# Side-chain swaps in a nanobody against a Bacillota cation transporter

Target, a cation transporter from Bacillota (possibly one domain of it): MIKKFRLEGLDCANCASKIENAIRKVEIIDSVTVDFMAAKLVIEAEESEIEEAIEISKGIIKKLEPEIVVKKR

Starting nanobody: EVQLQASGGGLVQPGGSLRLSCAASGIVEGIKQMSWYRQAPGKQREVVATIIVGDLTYYQDSVEGRFTISRDMAKNTVYLQMNSLKPEDTAVYFCNAARRLGRLERYWGQGTQVTVSS

This is the structural model for those sequences.
């Protein structure tokens, strides 16, 4: 299952890479992409894992870049 | 095969503290994510805190600032320090380990009861 979000306030490529690398460490996430140019977060996980995967990813983003707002696309 | 043993629950008054432990044994190589979940009566099991390799941590909003997850690599043990406990923290607490060896594997410990009551 794939879920897509907009990252409002994403303002540097290094910040995008930091977020992507941190979220990629989450074992329940099958794949993640943070596209700096599009300000987009894409998360792939199993259907049974996807809600928890999103919750953890939002928590990681809040800790690393607290000014970013995650919006459902 | 991974075995998880959770312990440290008990009865405490509001404002009290408890420390939960979860010891991993068996074939523990490649475990990069460990979590605490809780399940209150009549509710679904929910993630409380997660620790991921590289000291990345996640906390549910309701426990952030009060609970701390930590890991002792030498003992293959994860801890949940629970401070400023509230009656709404009353639940059975479960530890979980997640590992990806080609596919996602999850291992669950037995629950330990935490009761916060005056």

The target site took in a stretch from Ala22 to Asp30, including an exposed loop, and a helix face from Glu49 to Lys62. Numbering is sequential along each chain rather than by an antibody scheme. All structures and binding effects here were computed, and none was measured.

## V53T and G54E

Predicted affinity rose with V53T and G54E in CDR2, making this variant the current lead. Thr53 only grazed target Lys25, as valine had, and position 54 still had no steady partner. Binder Leu56 gained packing on Lys25, perhaps an indirect benefit.

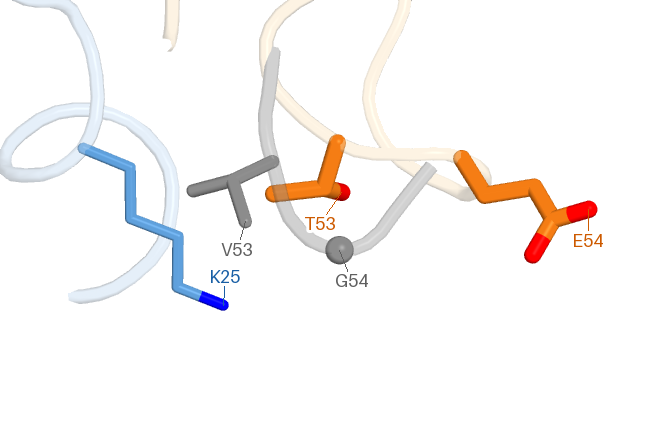
V53T and G54E near target Lys25, with old side chains gray, new ones orange and target residues blue. Here and below, any dashes link polar atoms that lie close in one sampled model; only those that persist from model to model count as bonds in the text.

## K32R, Q33L and L104F

The calculation strongly disfavored K32R, Q33L and L104F together. In CDR1, Arg32 formed a salt bridge with target Glu27, but Leu33, lacking glutamine's amide, lost the hydrogen bond to that residue's backbone. In CDR3, Phe104 packed on target Glu27 and Ile28 instead of Ile28 and Glu49. Binder Arg100 also lost its backbone's bond to Glu27, so lost hydrogen bonds may have outweighed the new charge pair.

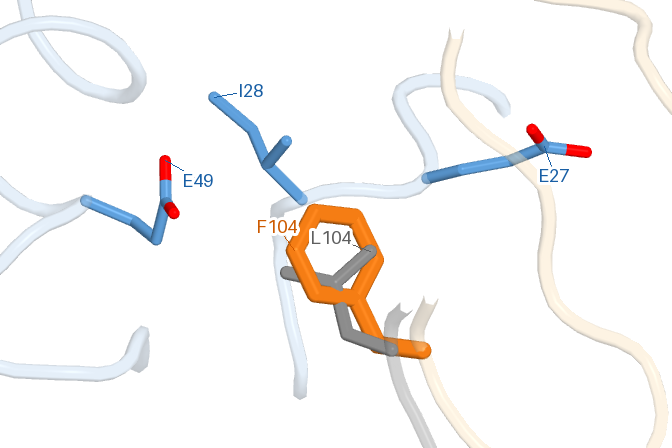
L104F beside target Glu27, Ile28 and Glu49.

## A98V and L104G

With A98V and L104G in CDR3, predicted affinity fell sharply. Val98 packed on target Glu27 and Ile28, which alanine had only brushed. Glycine, however, had no side chain to replace leucine's cover of target Ile28 and Glu49, and binder Arg100 again lost its backbone bond.

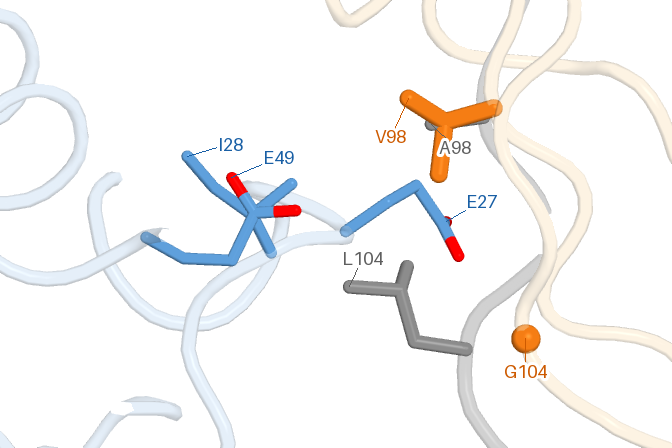
A98V and L104G with target Glu27, Ile28 and Glu49.

## Y58S and R99Y

Y58S and R99Y brought a large decrease in predicted affinity. Binder Tyr58 had lain across target Glu55, Ile56 and Gly59, hydrogen bonding to Glu55. The shorter serine bonded to Ile56's backbone but gave up Glu55, and the framework's Asp61 lost its salt bridge to target Lys62. Tyr99 found no steady partner where arginine had grazed target Glu27.

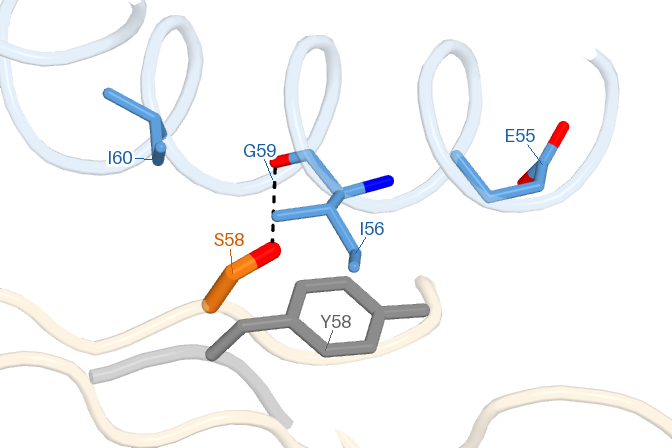
Y58S against target Glu55, Ile56, Gly59 and Ile60.

## K32N, L56P and L104F

Predicted affinity dropped steeply with K32N, L56P and L104F. Asn32 added a hydrogen bond to target Glu27, and Phe104 added packing there. Pro56 made a backbone bond to target Lys63 but gave up leucine's packing on Ala22, Lys25 and Ile60, plausibly a costly hydrophobic loss. Binder Arg100's backbone bond disappeared too.

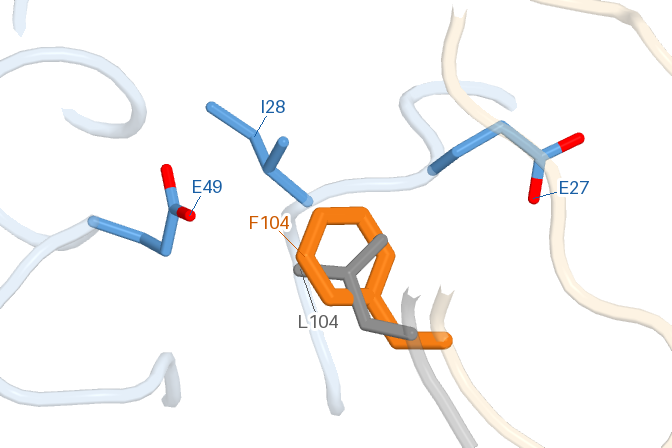
L104F with target Glu27, Ile28 and Glu49.

## L56E and R100F

L56E and R100F were heavily disfavored by the calculation, and the complex could not be modelled reliably. Glutamate would put a charge on the largely nonpolar patch that binder Leu56 had covered. Phenylalanine could not reproduce binder Arg100's salt bridge to target Asp30.

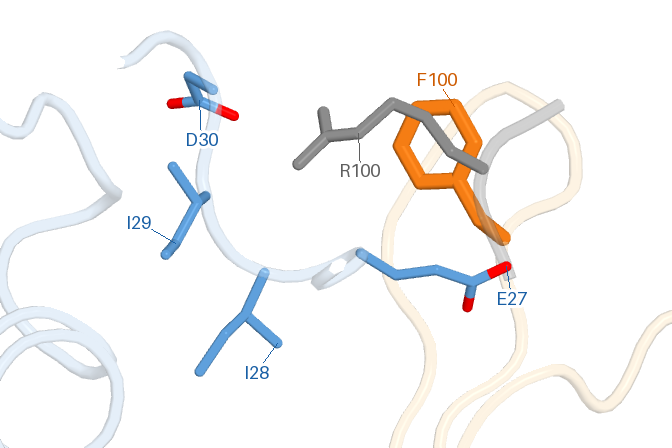
R100F near target Glu27, Ile28, Ile29 and Asp30.

## Q33R, Y58R and R100K

Combining Q33R, Y58R and R100K sent predicted affinity far down and left the binding geometry uncertain. Each original residue had hydrogen bonded to the target: Gln33 and Arg100 to Glu27, and Tyr58 to Glu55. Offering positive charge to an acidic surface was apparently not enough.

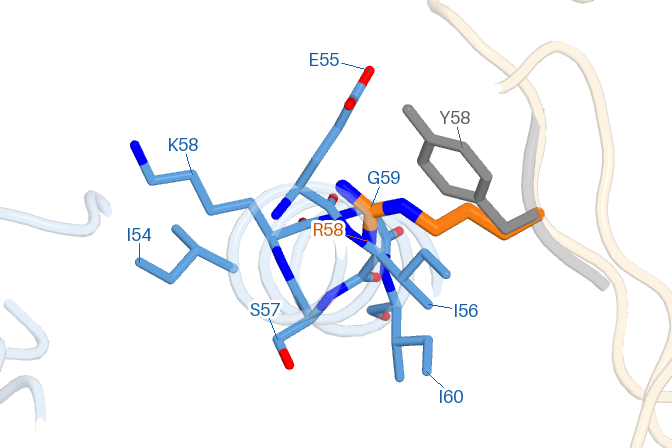
Y58R laid onto the earlier design's pose, with target residues Ile54 through Ile60.

## I52L, L101R and L104I

Predicted affinity increased with I52L, L101R and L104I, and this variant became the current lead. Binder position 52 shifted its packing from target Lys25 to Val26. Ile104 kept target Ile28 but released Glu49, while position 101 remained without a steady contact. Better hydrophobic fit or added positive charge may have helped, but the contacts did not settle it.

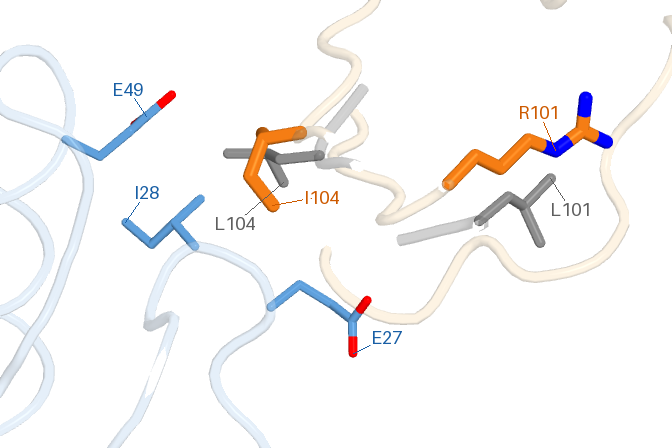
L104I and L101R near target Glu27, Ile28 and Glu49.

## L52G and R106W

The calculation came out strongly against L52G and R106W, yielding no dependable arrangement of the chains. Glycine removed the side chain that had rested on target Val26. Neutral tryptophan could not replace binder Arg106's salt bridges to target Glu49 and Glu52.

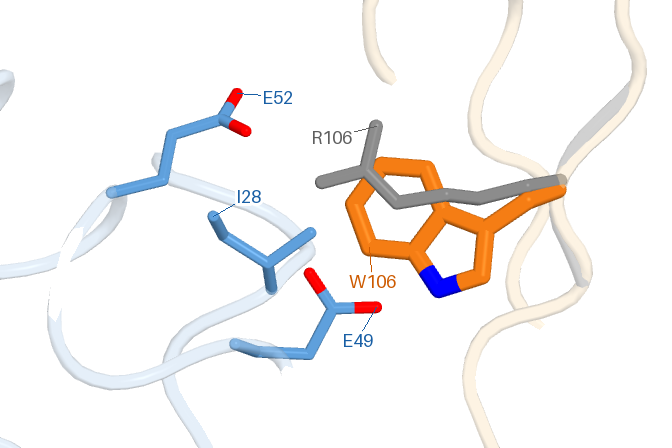
R106W laid onto the earlier design's pose, with target Ile28, Glu49 and Glu52.

## L52M, D55T and R106K

Predicted affinity fell with L52M, D55T and R106K. Binder Met52 touched target Lys25 as well as Val26, and Thr55 lost aspartate's faint contact with target Lys63. Lys106 paired with target Glu49 but not Glu52, probably because its amine spans less than arginine's broad guanidinium.

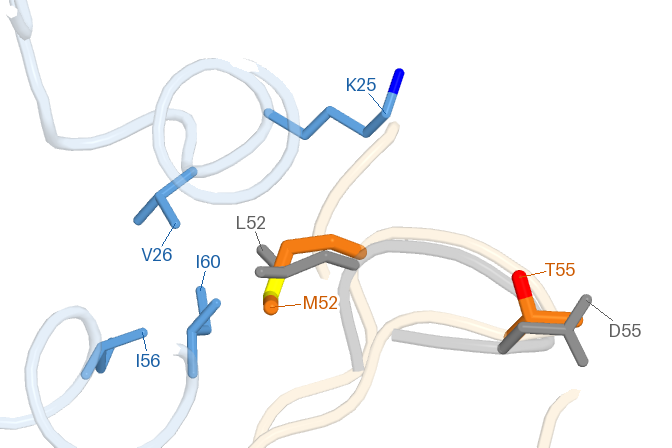
L52M and D55T with target Lys25, Val26, Ile56 and Ile60.

## T53W and L56M

T53W and L56M lowered predicted affinity substantially. Threonine had by now packed on target Lys25, which the bulky Trp53 merely skimmed. Met56 retained target Ala22 and Ile60 but also let go of Lys25, suggesting that the lysine's hydrocarbon stem was useful packing surface.

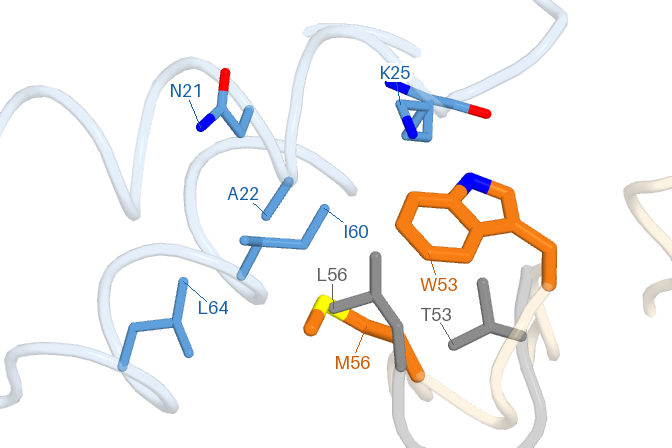
L56M and T53W with target Asn21, Ala22, Lys25, Ile60 and Leu64.

## T53A, A98F and I104V

A large fall in predicted affinity followed T53A, A98F and I104V. Phe98 packed on target Glu27 and Ile28, and binder Glu54 gained a salt bridge to target Lys25. Yet Ala53 and binder Leu56 lost their packing on that lysine, and Val104, a carbon shorter than isoleucine, no longer held target Ile28.

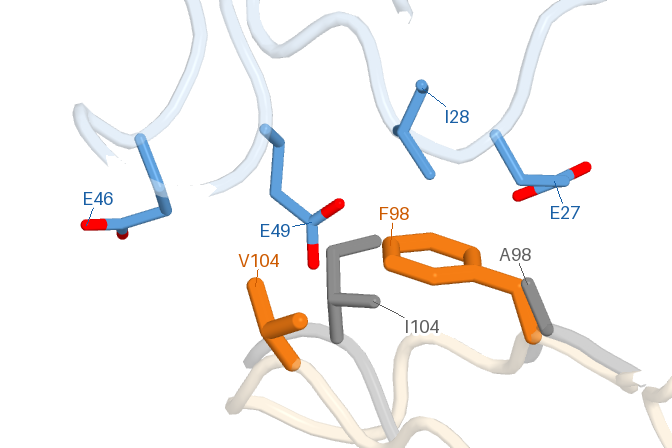
A98F and I104V with target Glu27, Ile28, Glu46 and Glu49.

## L52F and Y58D

The pair L52F and Y58D was strongly disfavored by the calculation. Binder Phe52 extended from target Val26 to Ile56. Asp58 kept Ile56 but lost Glu55 and Gly59, and its negative charge probably suited this acidic helix poorly. Binder Val47 and Thr50 lost their packing on the helix as well.

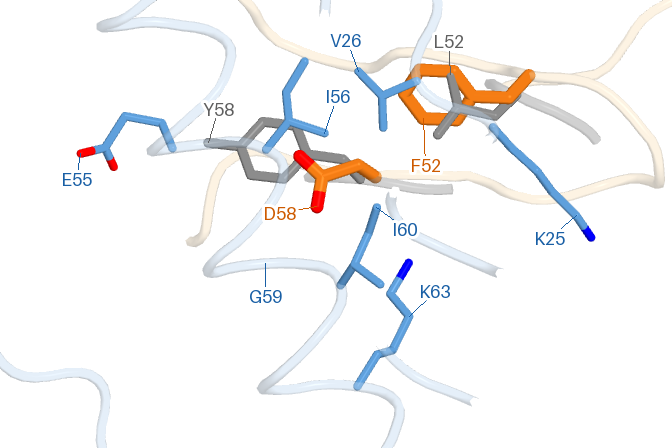
Y58D and L52F with target Lys25, Val26, Glu55, Ile56, Gly59 and Ile60.

## L56I, Y58R and R100Y

Predicted affinity decreased greatly with L56I, Y58R and R100Y, and no trustworthy binding mode emerged. The swaps reshaped the side chain on target Ile60, removed the ring over target Ile56 and took away the charge paired with target Asp30. Their separate costs could not be resolved.

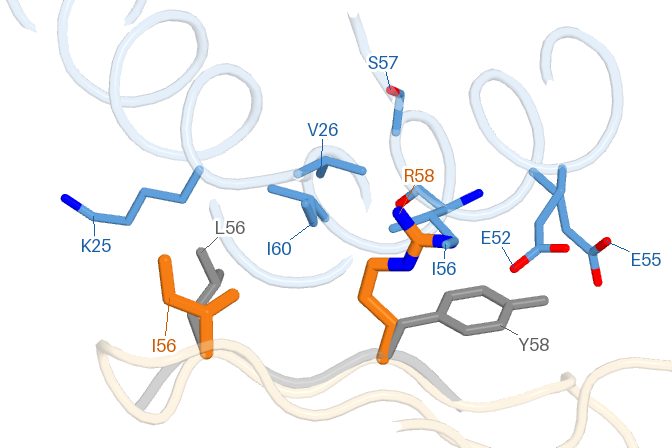
Y58R and L56I laid onto the earlier design's pose, with target Lys25, Val26, Glu52, Glu55, Ile56 and Ile60.

## V28T and R103G

V28T in CDR1 and R103G in CDR3 left predicted affinity essentially unchanged, so the current lead stayed. Neither binder position touched the target steadily before or after, which probably explains the tolerance.

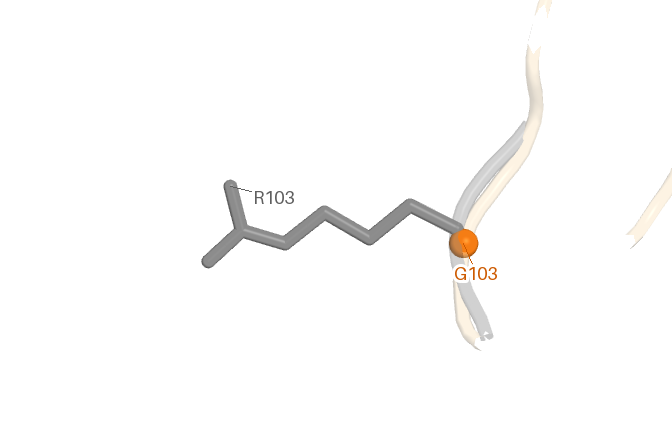
R103G, with no target residue close enough to be drawn.

## R99G and R106K

With R99G and R106K, predicted affinity declined sharply. Gly99 grazed target Glu27 much as arginine had, while Lys106 again reached target Glu49 but missed Glu52. Binder Lys32 and Thr50 also lost packing, perhaps because a flexible glycine let the loops shift.

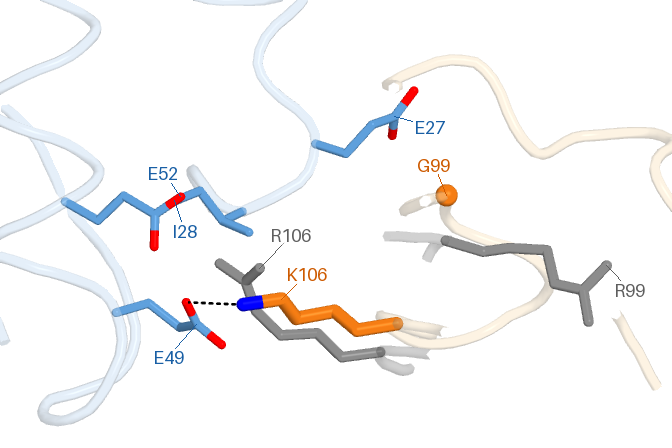
R106K and R99G with target Glu27, Ile28, Glu49 and Glu52.

## T57K and R99I

The calculation favored T57K and R99I, and this variant took over as the current lead. Lys57 gave up threonine's hydrogen bond to target Lys63, and Ile99, like arginine, only brushed target Glu27. The benefit seemed indirect, as packing appeared between binder Gln33 and target Ile28, binder Leu52 and target Lys25, and binder Arg100 and target Glu27.

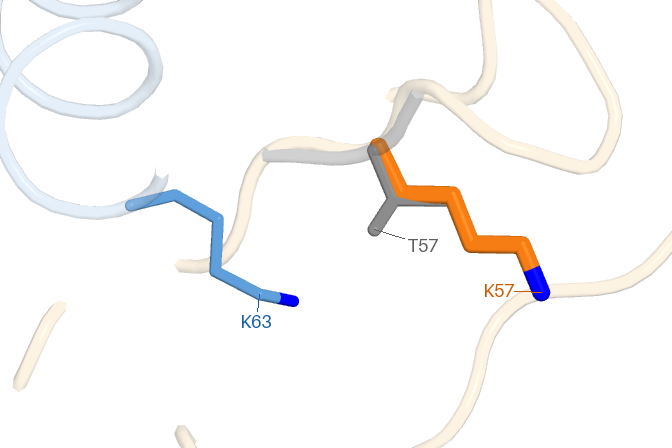
T57K near target Lys63.

## I104L and R106E

Predicted affinity fell a long way with I104L and R106E. Leu104 retained target Ile28 and Glu49 but lost isoleucine's contacts with Glu27 and Glu46. Glu106 replaced the salt bridges to target Glu49 and Glu52 with a like charge beside Glu49, which was probably repulsive. Binder Gln33 also came away from target Ile28.

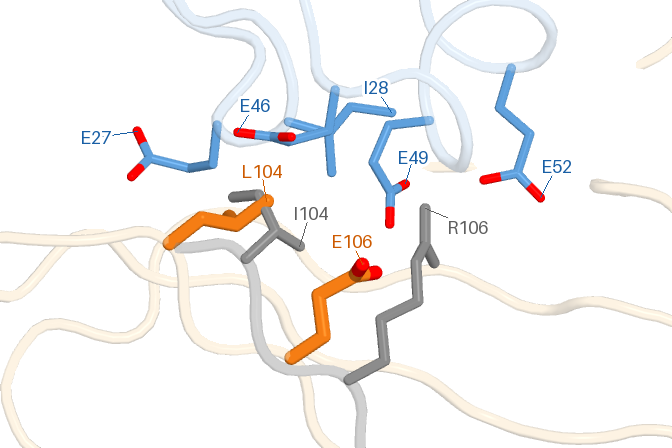
I104L and R106E with target Glu27, Ile28, Glu46, Glu49 and Glu52.

## The resulting design

The best design overall carried I52L, V53T, G54E, T57K, R99I, L101R and L104I. Its interface was modelled with confidence, and its predicted affinity was far above that of the start.

Final nanobody: EVQLQASGGGLVQPGGSLRLSCAASGIVEGIKQMSWYRQAPGKQREVVATILTEDLKYYQDSVEGRFTISRDMAKNTVYLQMNSLKPEDTAVYFCNAAIRRGRIERYWGQGTQVTVSS

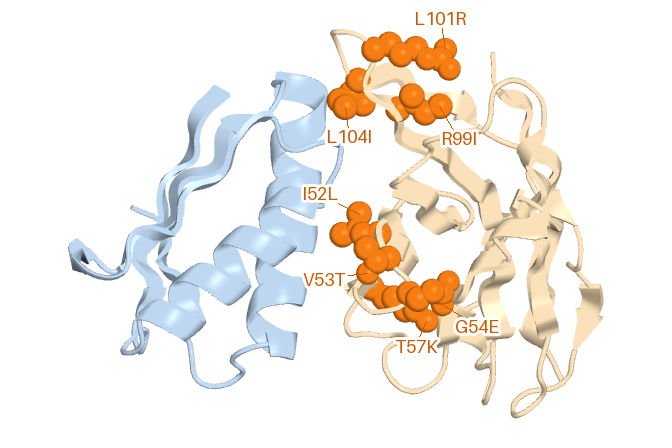
The final complex, with the target pale blue, the binder pale orange and side chains that differ from the start as orange spheres.

## What this target wants

No swap was tested alone, so these preferences are inferred from combinations.

On the acidic surface, the predictions favored binder Arg106 spanning target Glu49 and Glu52, and Arg100 pairing with target Asp30 while bonding to the loop backbone. Binder Gln33 offered an amide to the same loop. Binder Arg103 reached target Glu46 in the final model, although it had seemed dispensable earlier.

For packing, the predictions favored medium aliphatic side chains: binder Leu52 on target Lys25 and Val26, Leu56 on Ala22, Lys25 and Ile60, and Ile104 on Ile28. Binder Tyr58 supplied both a ring and a hydrogen bond to the helix around target Glu55. Framework residues Tyr37 and Val47 met target Glu52, and Asp61 paired with target Lys62, though these were never varied.

The calculation disfavored variants that replaced Gln33, Leu56, Tyr58, Arg100 or Arg106, even with lysine for arginine. It also argued against negative charge facing the target's glutamates, and against shrinking binder positions 52 and 104 or making them aromatic. The favored variants kept the main anchors and changed only peripheral residues or the branching of aliphatic ones.